Single-residue variants of an antibody Fv designed against an actinomycete N-acetyltransferase

The target is an N-acetyltransferase from Actinomycetota, possibly a single domain of the full protein. Its binding site spans a stretch of β-sheet, the adjoining loops and a short helical segment.

Target sequence: MPIEVVDNAAESRFEILVDGKVAGFADYLLLPTKIVFTHTEVRSEYEGQGLASRLIKHALDVSRDTGLTVVPQCPYVTRLIERNPEYKDLLDASVTG

Starting Fv: VH: QVQLVQSGAEVKKPGASVKVSCKASGYTSTDHDINWVRQAPGQGLEWMGEIERHDNYIYYDEKFQGRVTMTRDTSISTAYMELSRLRSDDTAVYYCARDDKSFPKREEYWGQGTTVTVSS VL: DIQMTQSPSFLSASVGDRVTITCRASQSINYTLAWYQQKPEKAPKRLIYKASTLQSGVPSRFSGSGSGTEFTLTISSLQPEDFATYYCQQDYMLPKTFGQGTKLEIK

Predicted structure:
């Protein structure tokens, strides 16, 4: 089944789609130089498939490619960066203080 | 039906502070942002800031940073905006607005407005 | 900050007219644009969000279009209750910003 992560700008969230259905999302607030991740959720029927990790890694990769620093304000993003140190360079100065 | 009721009009002197409350009643979603918008007499709408829907972030427009504090007490369904070191050009009607993002449709509710007059 | 510029600032029209108000963003906001109506002494009322999605309870004579940087609000047959000030607002990027407003008056 196809798995795809898309940026739903109209709802200010990244979405992970399984067979075209929204299986999870990462809410954000966009600022001129940074992106604030405020909530991450995966629907219960899709849990245990690594979808949250895939969703957040994609969102962080897009943030890097867009030139945005990251402010993690939800546990999923915070923990993913802790476990994947290659993303630590994205952390906004307000986080590392 | 959701209704936002704001605290009453205030007359303040320059240098004082004002705290405006915004209480929600009726059937309400928990998935909503709270925005504060003001409008000076005869002027357009000016966005002041927002408490995002998970209480994980509060953003203040730079024009108000250092003078504004926004809080929410979910136990009584009430949001607050406090503006300090008031000046005459802070005279305006202050609105709270809730953007409820519940599925299947998005609803927005506004308070009636609170007139704040700053004069010596 | 994203600047929102409305055109025209003032519009005089008759009941039954078709009116068009435009809003231009200083950079792309995709389609995260809302249109508001405000009558004197009243809070604003959202008519349209996501550029073209009509808010529940808003008459079908109101429509919105556009994406990116150019957006249009259209009233297909102006009614007496439509005389008001109209604002666009982007909510793509913080700070959220309003256009300067368009005052629609009866001719």
């Amino acid at each position: 089944m196809p798995i795809e992560v898309v940026d739903n700008a109209a709802e200010s969230r990244f979405e992970i789609l399984v067979d075209g259905k929204v299986a999870g999302f990462a809410d954000y607030l966009l600022l001129p130089t940074k992106i604030v991740f405020t909530h991450t959720e995966v629907r219960s029927e899709y849990e245990g498939q690594g979808l949250a990790s895939r969703l957040i890694k994609h969102a962080l990769d897009v943030s890097r490619d867009t030139g945005l620093t990251v402010v993690p304000q939800c546990p999923y993003v915070t923990r993913l960066i802790e476990r994947n140190p290659e993303y630590k360079d994205l952390l906004d100065a307000s986080v590392t203080g | 039906q959701v209704q936002l009721v704001q605290s009453g009009a205030e007359v303040k002197k320059p240098g004082a502070s004002v705290k405006v409350s915004c209480k929600a009643s009726g059937y309400t979603s928990t998935d909503h942002d709270i925005n504060w918008v003001r409008q000076a007499p005869g002027q357009g709408l000016e966005w002041m800031g927002e408490i995002e829907r998970h209480d994980n972030y509060i953003y203040y427009d730079e024009k108000f940073q250092g003078r504004v504090t926004m809080t929410r007490d979910t136990s009584i369904s009430t949001a607050y905006m406090e503006l300090s070191r008031l000046r005459s050009d802070d005279t305006a009607v202050y609105y709270c607005a809730r953007d409820d993002k519940s599925f299947p449709k998005r609803e927005e509710y506004w308070g009636q407005g609170t007139t704040v007059t700053v004069s010596s | 900050d994203i600047q929102m510029t409305q055109s025209p600032s003032f519009l005089s029209a008759s009941v039954g007219d078709r009116v068009t108000i435009t809003c231009r963003a200083s950079q792309s906001i995709n389609y995260t644009l809302a249109w508001y109506q405000q009558k004197p002494e009243k809070a604003p009322k959202r008519l349209i969000y996501k550029a073209s999605t009509l808010q529940s309870g808003v008459p079908s004579r109101f429509s919105g279009s556009g994406s990116g940087t150019e957006f249009t609000l259209t009233i297909s047959s102006l009614q007496p209750e439509d005389f008001a000030t109209y604002y666009c607002q982007q909510d793509y990027m913080l700070p959220k910003t309003f256009g300067q407003g368009t005052k629609l008056e009866i001719k």

Residues are numbered sequentially along each chain, not by an antibody scheme, and binder residues are marked heavy or light. On the target, the strands present a hydrophobic patch of L29, L30, L31 and V36 alongside the polar D27, T38 and H39. Target P32 and Q73 lie in loops, and A9, A10 and E11 are helical. All structures and binding effects below are model predictions, and experiments might show otherwise. Each variant is made from, and compared with, the running best, initially the starting Fv.

1. Heavy D55->S replaces a CDR-H2 aspartate that has no consistent contact with the target. Following this edit, predicted binding is greatly enhanced, and the variant becomes the running best. The serine rests against target T38, although hydrogen bonds from heavy H54 to target D27 and from heavy N56 to the target T38 backbone are lost. A small, neutral side chain probably fits here without the cost of bringing a carboxylate into the interface.

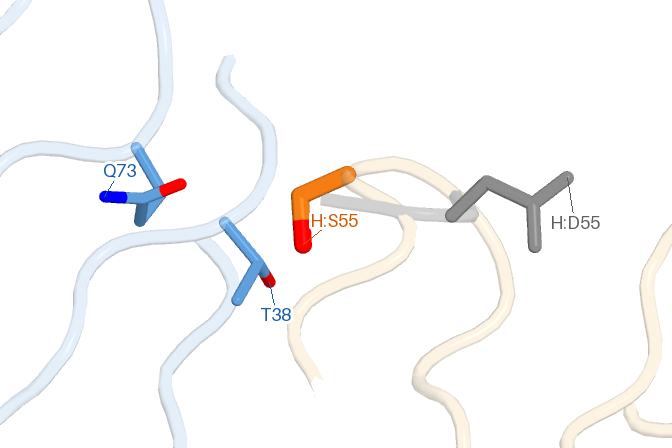
Heavy D55->S near target T38 and Q73, with the old side chain in gray, the new one in orange and target residues in blue. These views use one predicted model apiece and draw its polar contacts as dashes; the text follows the consensus of the predictions, so the two can differ.

2. Light Y92->F removes the hydroxyl from a CDR-L3 tyrosine that lies against target L30. Modeling suggests that the binder retains about the same affinity, and the edit is not carried forward. Phenylalanine still meets target L30, while light N30 loses a contact with target A9. The ring appears sufficient for packing on the leucine, with the hydroxyl adding little.

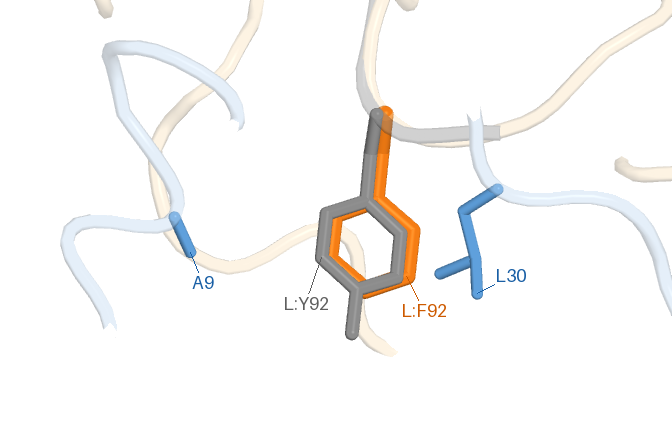
Light Y92->F with target A9 and L30.

3. Heavy E52->T shortens a CDR-H2 glutamate that contacts target L29 and T38 and, in the running best, hydrogen-bonds to the latter. The variant shows reduced predicted binding, so glutamate stays. Threonine touches only target L29, and the contact between light N30 and target A9 also disappears. The shorter, branched side chain probably cannot reach from the hydrophobic patch to its polar border.

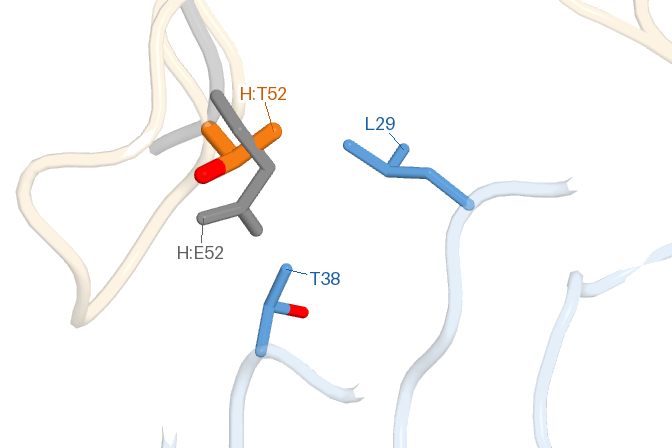
Heavy E52->T with target L29 and T38.

4. Light M93->D puts an acidic residue in place of a CDR-L3 methionine that packs against target L30, L31 and P32. The variant is predicted to engage the target far less strongly than the running best does, and it is set aside. The complex cannot be modeled reliably, so no new contacts can be assigned. A plausible cause is that this nonpolar surface offers a carboxylate nothing in exchange for the water it must shed.

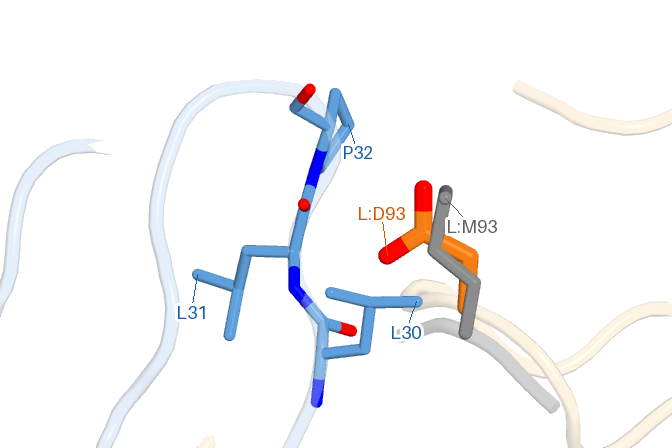
Light M93->D superimposed on the earlier design's pose, with target L30, L31 and P32.

5. Light K50->N neutralizes a CDR-L2 lysine that forms a salt bridge with target E11. Following the edit, computed binding is essentially unaltered, and the running best keeps its lysine. Asparagine only grazes target A10 and E11. The salt bridge therefore seems to contribute little, as is common when charged groups can be satisfied almost as well by water.

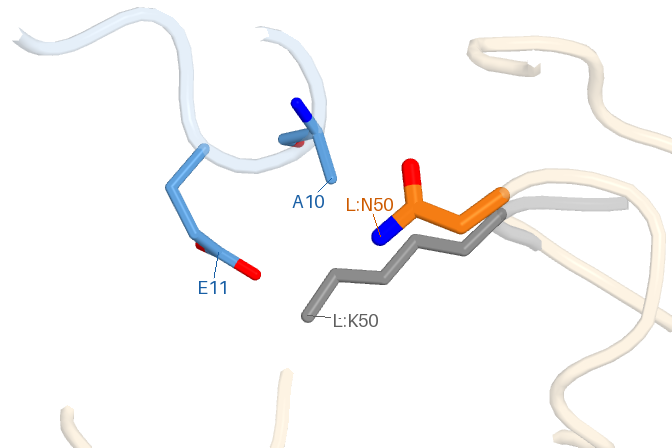
Light K50->N with target A10 and E11.

6. Light M93->W substitutes a large aromatic residue for the methionine lying across target L30, L31 and P32. Modeling suggests that the binder loses affinity, and methionine is retained. Tryptophan touches the same target residues, so the contacts alone do not explain the loss. A flexible methionine may follow this surface more closely than a rigid indole can.

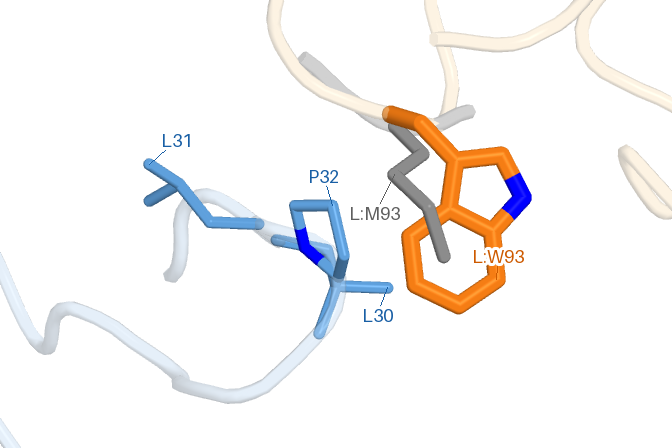
Light M93->W with target L30, L31 and P32.

7. Heavy Y59->I exchanges a CDR-H2 tyrosine resting on target L31 for a branched aliphatic residue. The variant shows roughly unchanged predicted binding and is not adopted. Isoleucine maintains the contact with target L31. Nearby, heavy Y57 trades target L29 for V71, and light L94 loses touch with target L31. The hydrophobic patch can apparently be covered in more than one way at little net cost.

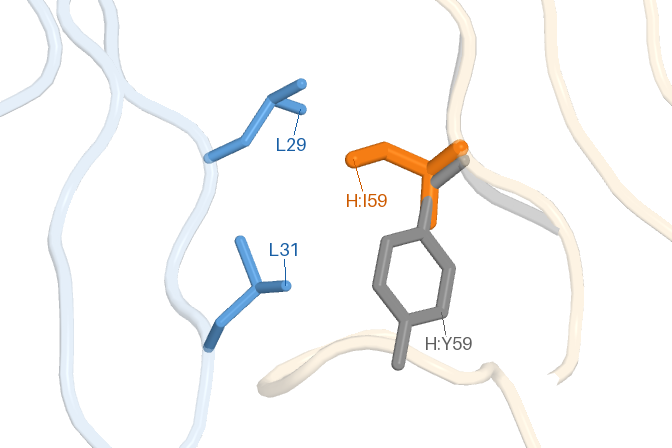
Heavy Y59->I with target L29 and L31.

8. Heavy S55->G removes the side chain introduced in variant 1, which sits against target T38. The variant is expected to engage the target much less strongly than the running best does, so serine remains. Glycine makes no persistent contact, and light N30 no longer meets target A9. Since both aspartate and glycine lack the contact with target T38 and fare much worse, serine probably does more than remove a charge. Glycine may also make the loop more flexible and so more costly to order.

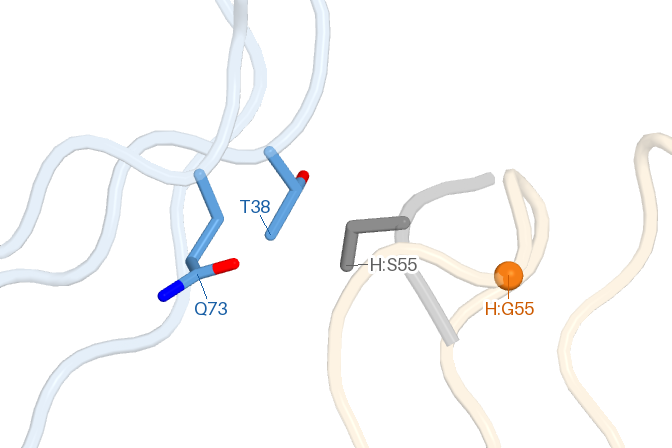
Heavy S55->G with target T38 and Q73.

9. Light L94->W enlarges a CDR-L3 leucine that contacts target L29 and L31 while its backbone hydrogen-bonds to that of target L30. Following this edit, predicted binding is sharply reduced, and leucine is kept. Both the packing partners and the backbone hydrogen bond persist, leaving the drop unexplained by the contacts. One possibility is that the paired backbones leave too little room to hold an indole without strain.

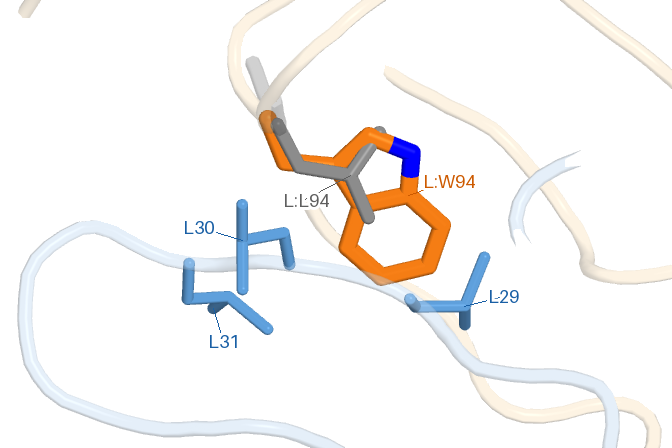
Light L94->W with target L29, L30 and L31.

10. Light Y31->I replaces a CDR-L1 tyrosine that leans on target A10 in the helical segment. Modeling suggests that the binder gains affinity, and the edit joins heavy D55->S in the running best. Isoleucine meets the same alanine, so no new contact accounts for the gain. A compact aliphatic side chain may simply match the small methyl group better than a phenol ring does.

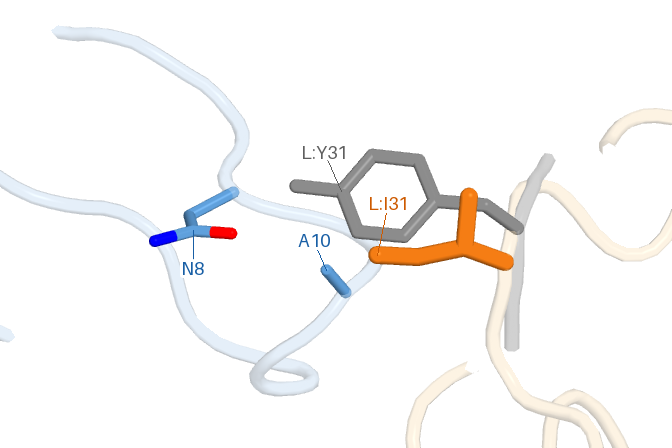
Light Y31->I with target N8 and A10.

11. Heavy Y57->N places a small amide where a CDR-H2 tyrosine spans target L29, V36 and Q73. The variant shows greatly reduced binding in the model and is discarded. Asparagine touches and hydrogen-bonds to target Q73 but leaves the hydrophobic residues. Heavy Y59 shifts from target L31 to L29, and target T38 loses both its hydrogen bond with heavy E52 and its contact with heavy S55. The ring likely covers nonpolar surface and helps position the rest of CDR-H2, roles that the new hydrogen bond does not replace.

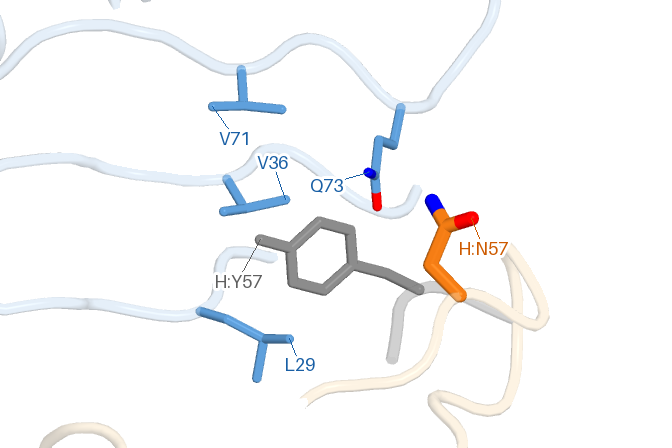
Heavy Y57->N with target L29, V36, V71 and Q73.

12. Light T32->W introduces an indole in place of a CDR-L1 threonine that touches target A10. The variant is predicted to engage the target far less strongly than the running best does, and it is not carried forward. Tryptophan nevertheless hydrogen-bonds to the backbone of target A9 and A10 and lies against target A10, E11 and S12. These added contacts do not explain the result. Fitting a rigid, bulky ring beside the helix may cost more than they return.

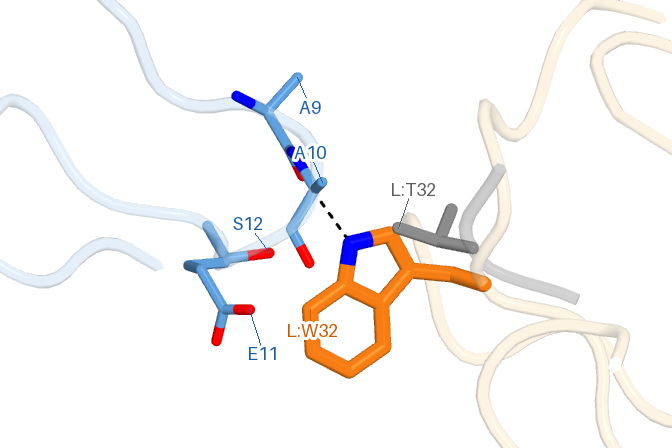
Light T32->W with target A9, A10, E11 and S12.

13. Heavy Y59->I is tried again, now alongside light I31, with the tyrosine still resting on target L31. Following the edit, computed binding is about the same, and tyrosine again stays. Isoleucine now reaches both target L29 and L31, while heavy Y57 once more moves from target L29 to V71. The agreement with variant 7 suggests that an aliphatic side chain serves here about as well as an aromatic one.

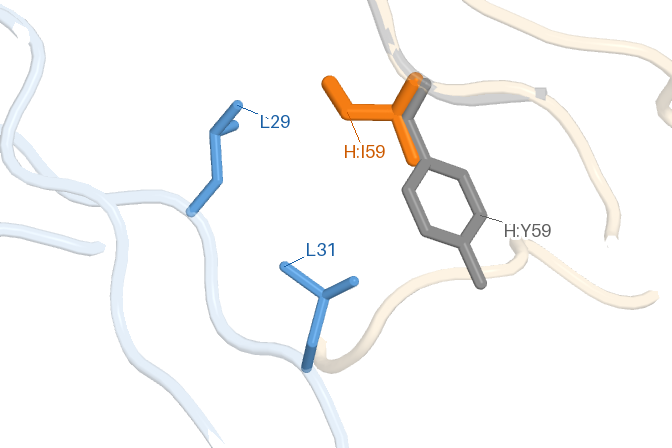
Heavy Y59->I beside target L29 and L31.

14. Light T32->R puts a long, positively charged side chain in place of the threonine touching target A10. Modeling suggests that the binder gains affinity, and this variant becomes the running best. Arginine keeps that contact and hydrogen-bonds to the target A10 backbone and to target S12, although heavy E52 loses its hydrogen bond to target T38. Tryptophan also adds hydrogen bonds here, so the difference probably lies in fit, with a flexible chain delivering its donors without crowding the helix. The acidic target E11 nearby may also favor a positive charge, though no salt bridge to the arginine is modeled.

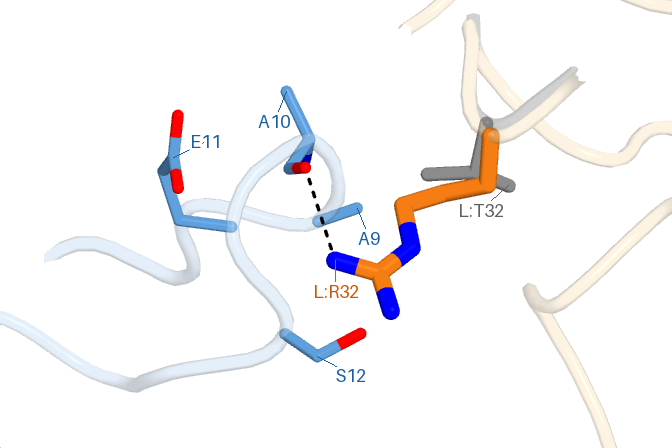
Light T32->R with target A9, A10, E11 and S12.

15. Light Y92->D swaps the CDR-L3 ring lying against target L30 for a short acidic side chain. The variant shows reduced predicted binding, and tyrosine is retained. Aspartate makes only marginal contact with target A9 and L30. Taken with the tolerance of phenylalanine in variant 2, this suggests that the position contributes mainly by covering the leucine with nonpolar surface.

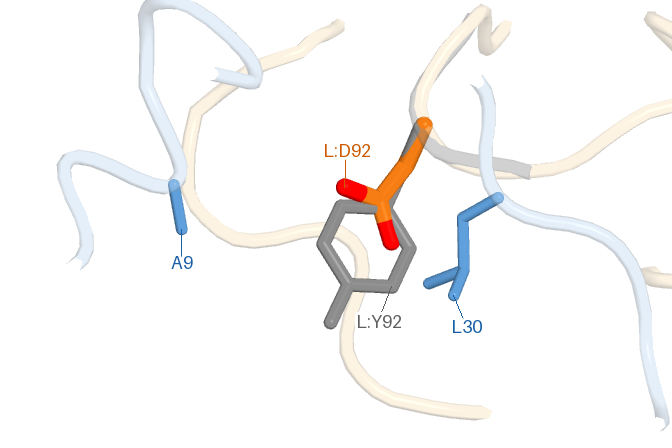
Light Y92->D with target A9 and L30.

16. Heavy H54->S trims a CDR-H2 histidine that sits against target H39. The variant is predicted to engage the target about as strongly as the running best does, so histidine stays. Serine still contacts target H39. The imidazole seems to add little, consistent with its hydrogen bond to target D27 having been lost in variant 1.

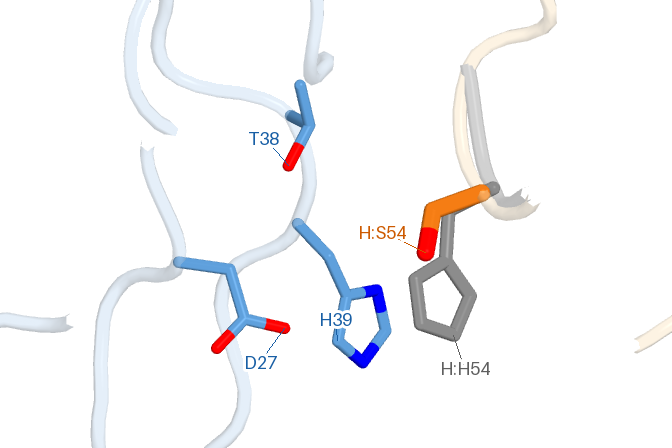
Heavy H54->S with target D27, T38 and H39.

The best design overall is variant 14, which carries heavy D55->S, light Y31->I and light T32->R. Its predicted binding is far better than that of the starting Fv, and its interface is modeled with confidence.

Final Fv: VH: QVQLVQSGAEVKKPGASVKVSCKASGYTSTDHDINWVRQAPGQGLEWMGEIERHSNYIYYDEKFQGRVTMTRDTSISTAYMELSRLRSDDTAVYYCARDDKSFPKREEYWGQGTTVTVSS VL: DIQMTQSPSFLSASVGDRVTITCRASQSINIRLAWYQQKPEKAPKRLIYKASTLQSGVPSRFSGSGSGTEFTLTISSLQPEDFATYYCQQDYMLPKTFGQGTKLEIK

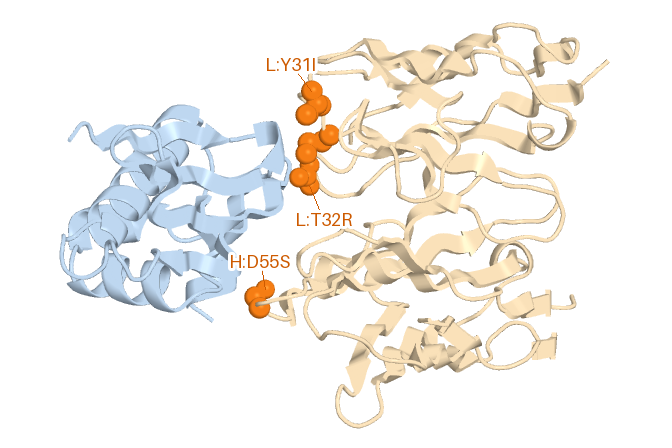
The whole final complex, with the target in pale blue, the binder in pale orange and the side chains that differ from the start as orange spheres.

For this target, the predictions favor close-fitting nonpolar cover over L29, L30, L31, P32 and V36. That cover comes chiefly from the ring of heavy Y57 and from CDR-L3, with tyrosine or phenylalanine at light 92, a flexible methionine at light 93 and leucine at light 94, whose backbone pairs with the target strand. Around target T38, they favor a small, neutral serine at heavy 55 and the reach of glutamate at heavy 52. At the helical segment, they favor a compact isoleucine at light 31 and a long, flexible hydrogen-bond donor, arginine, at light 32. Heavy 54, heavy 59 and light 50 tolerate the replacements tried, while the salt bridge from heavy R53 to target D27 is present but untested.

The predictions disfavor aspartate at heavy 55, light 92 or light 93, as well as shortening that gives up packing at heavy 52, 55 or 57. They also disfavor tryptophan at light 32, 93 or 94, even though it preserves or extends the contacts. How well a side chain fits this surface appears to matter more than how much of it the side chain touches.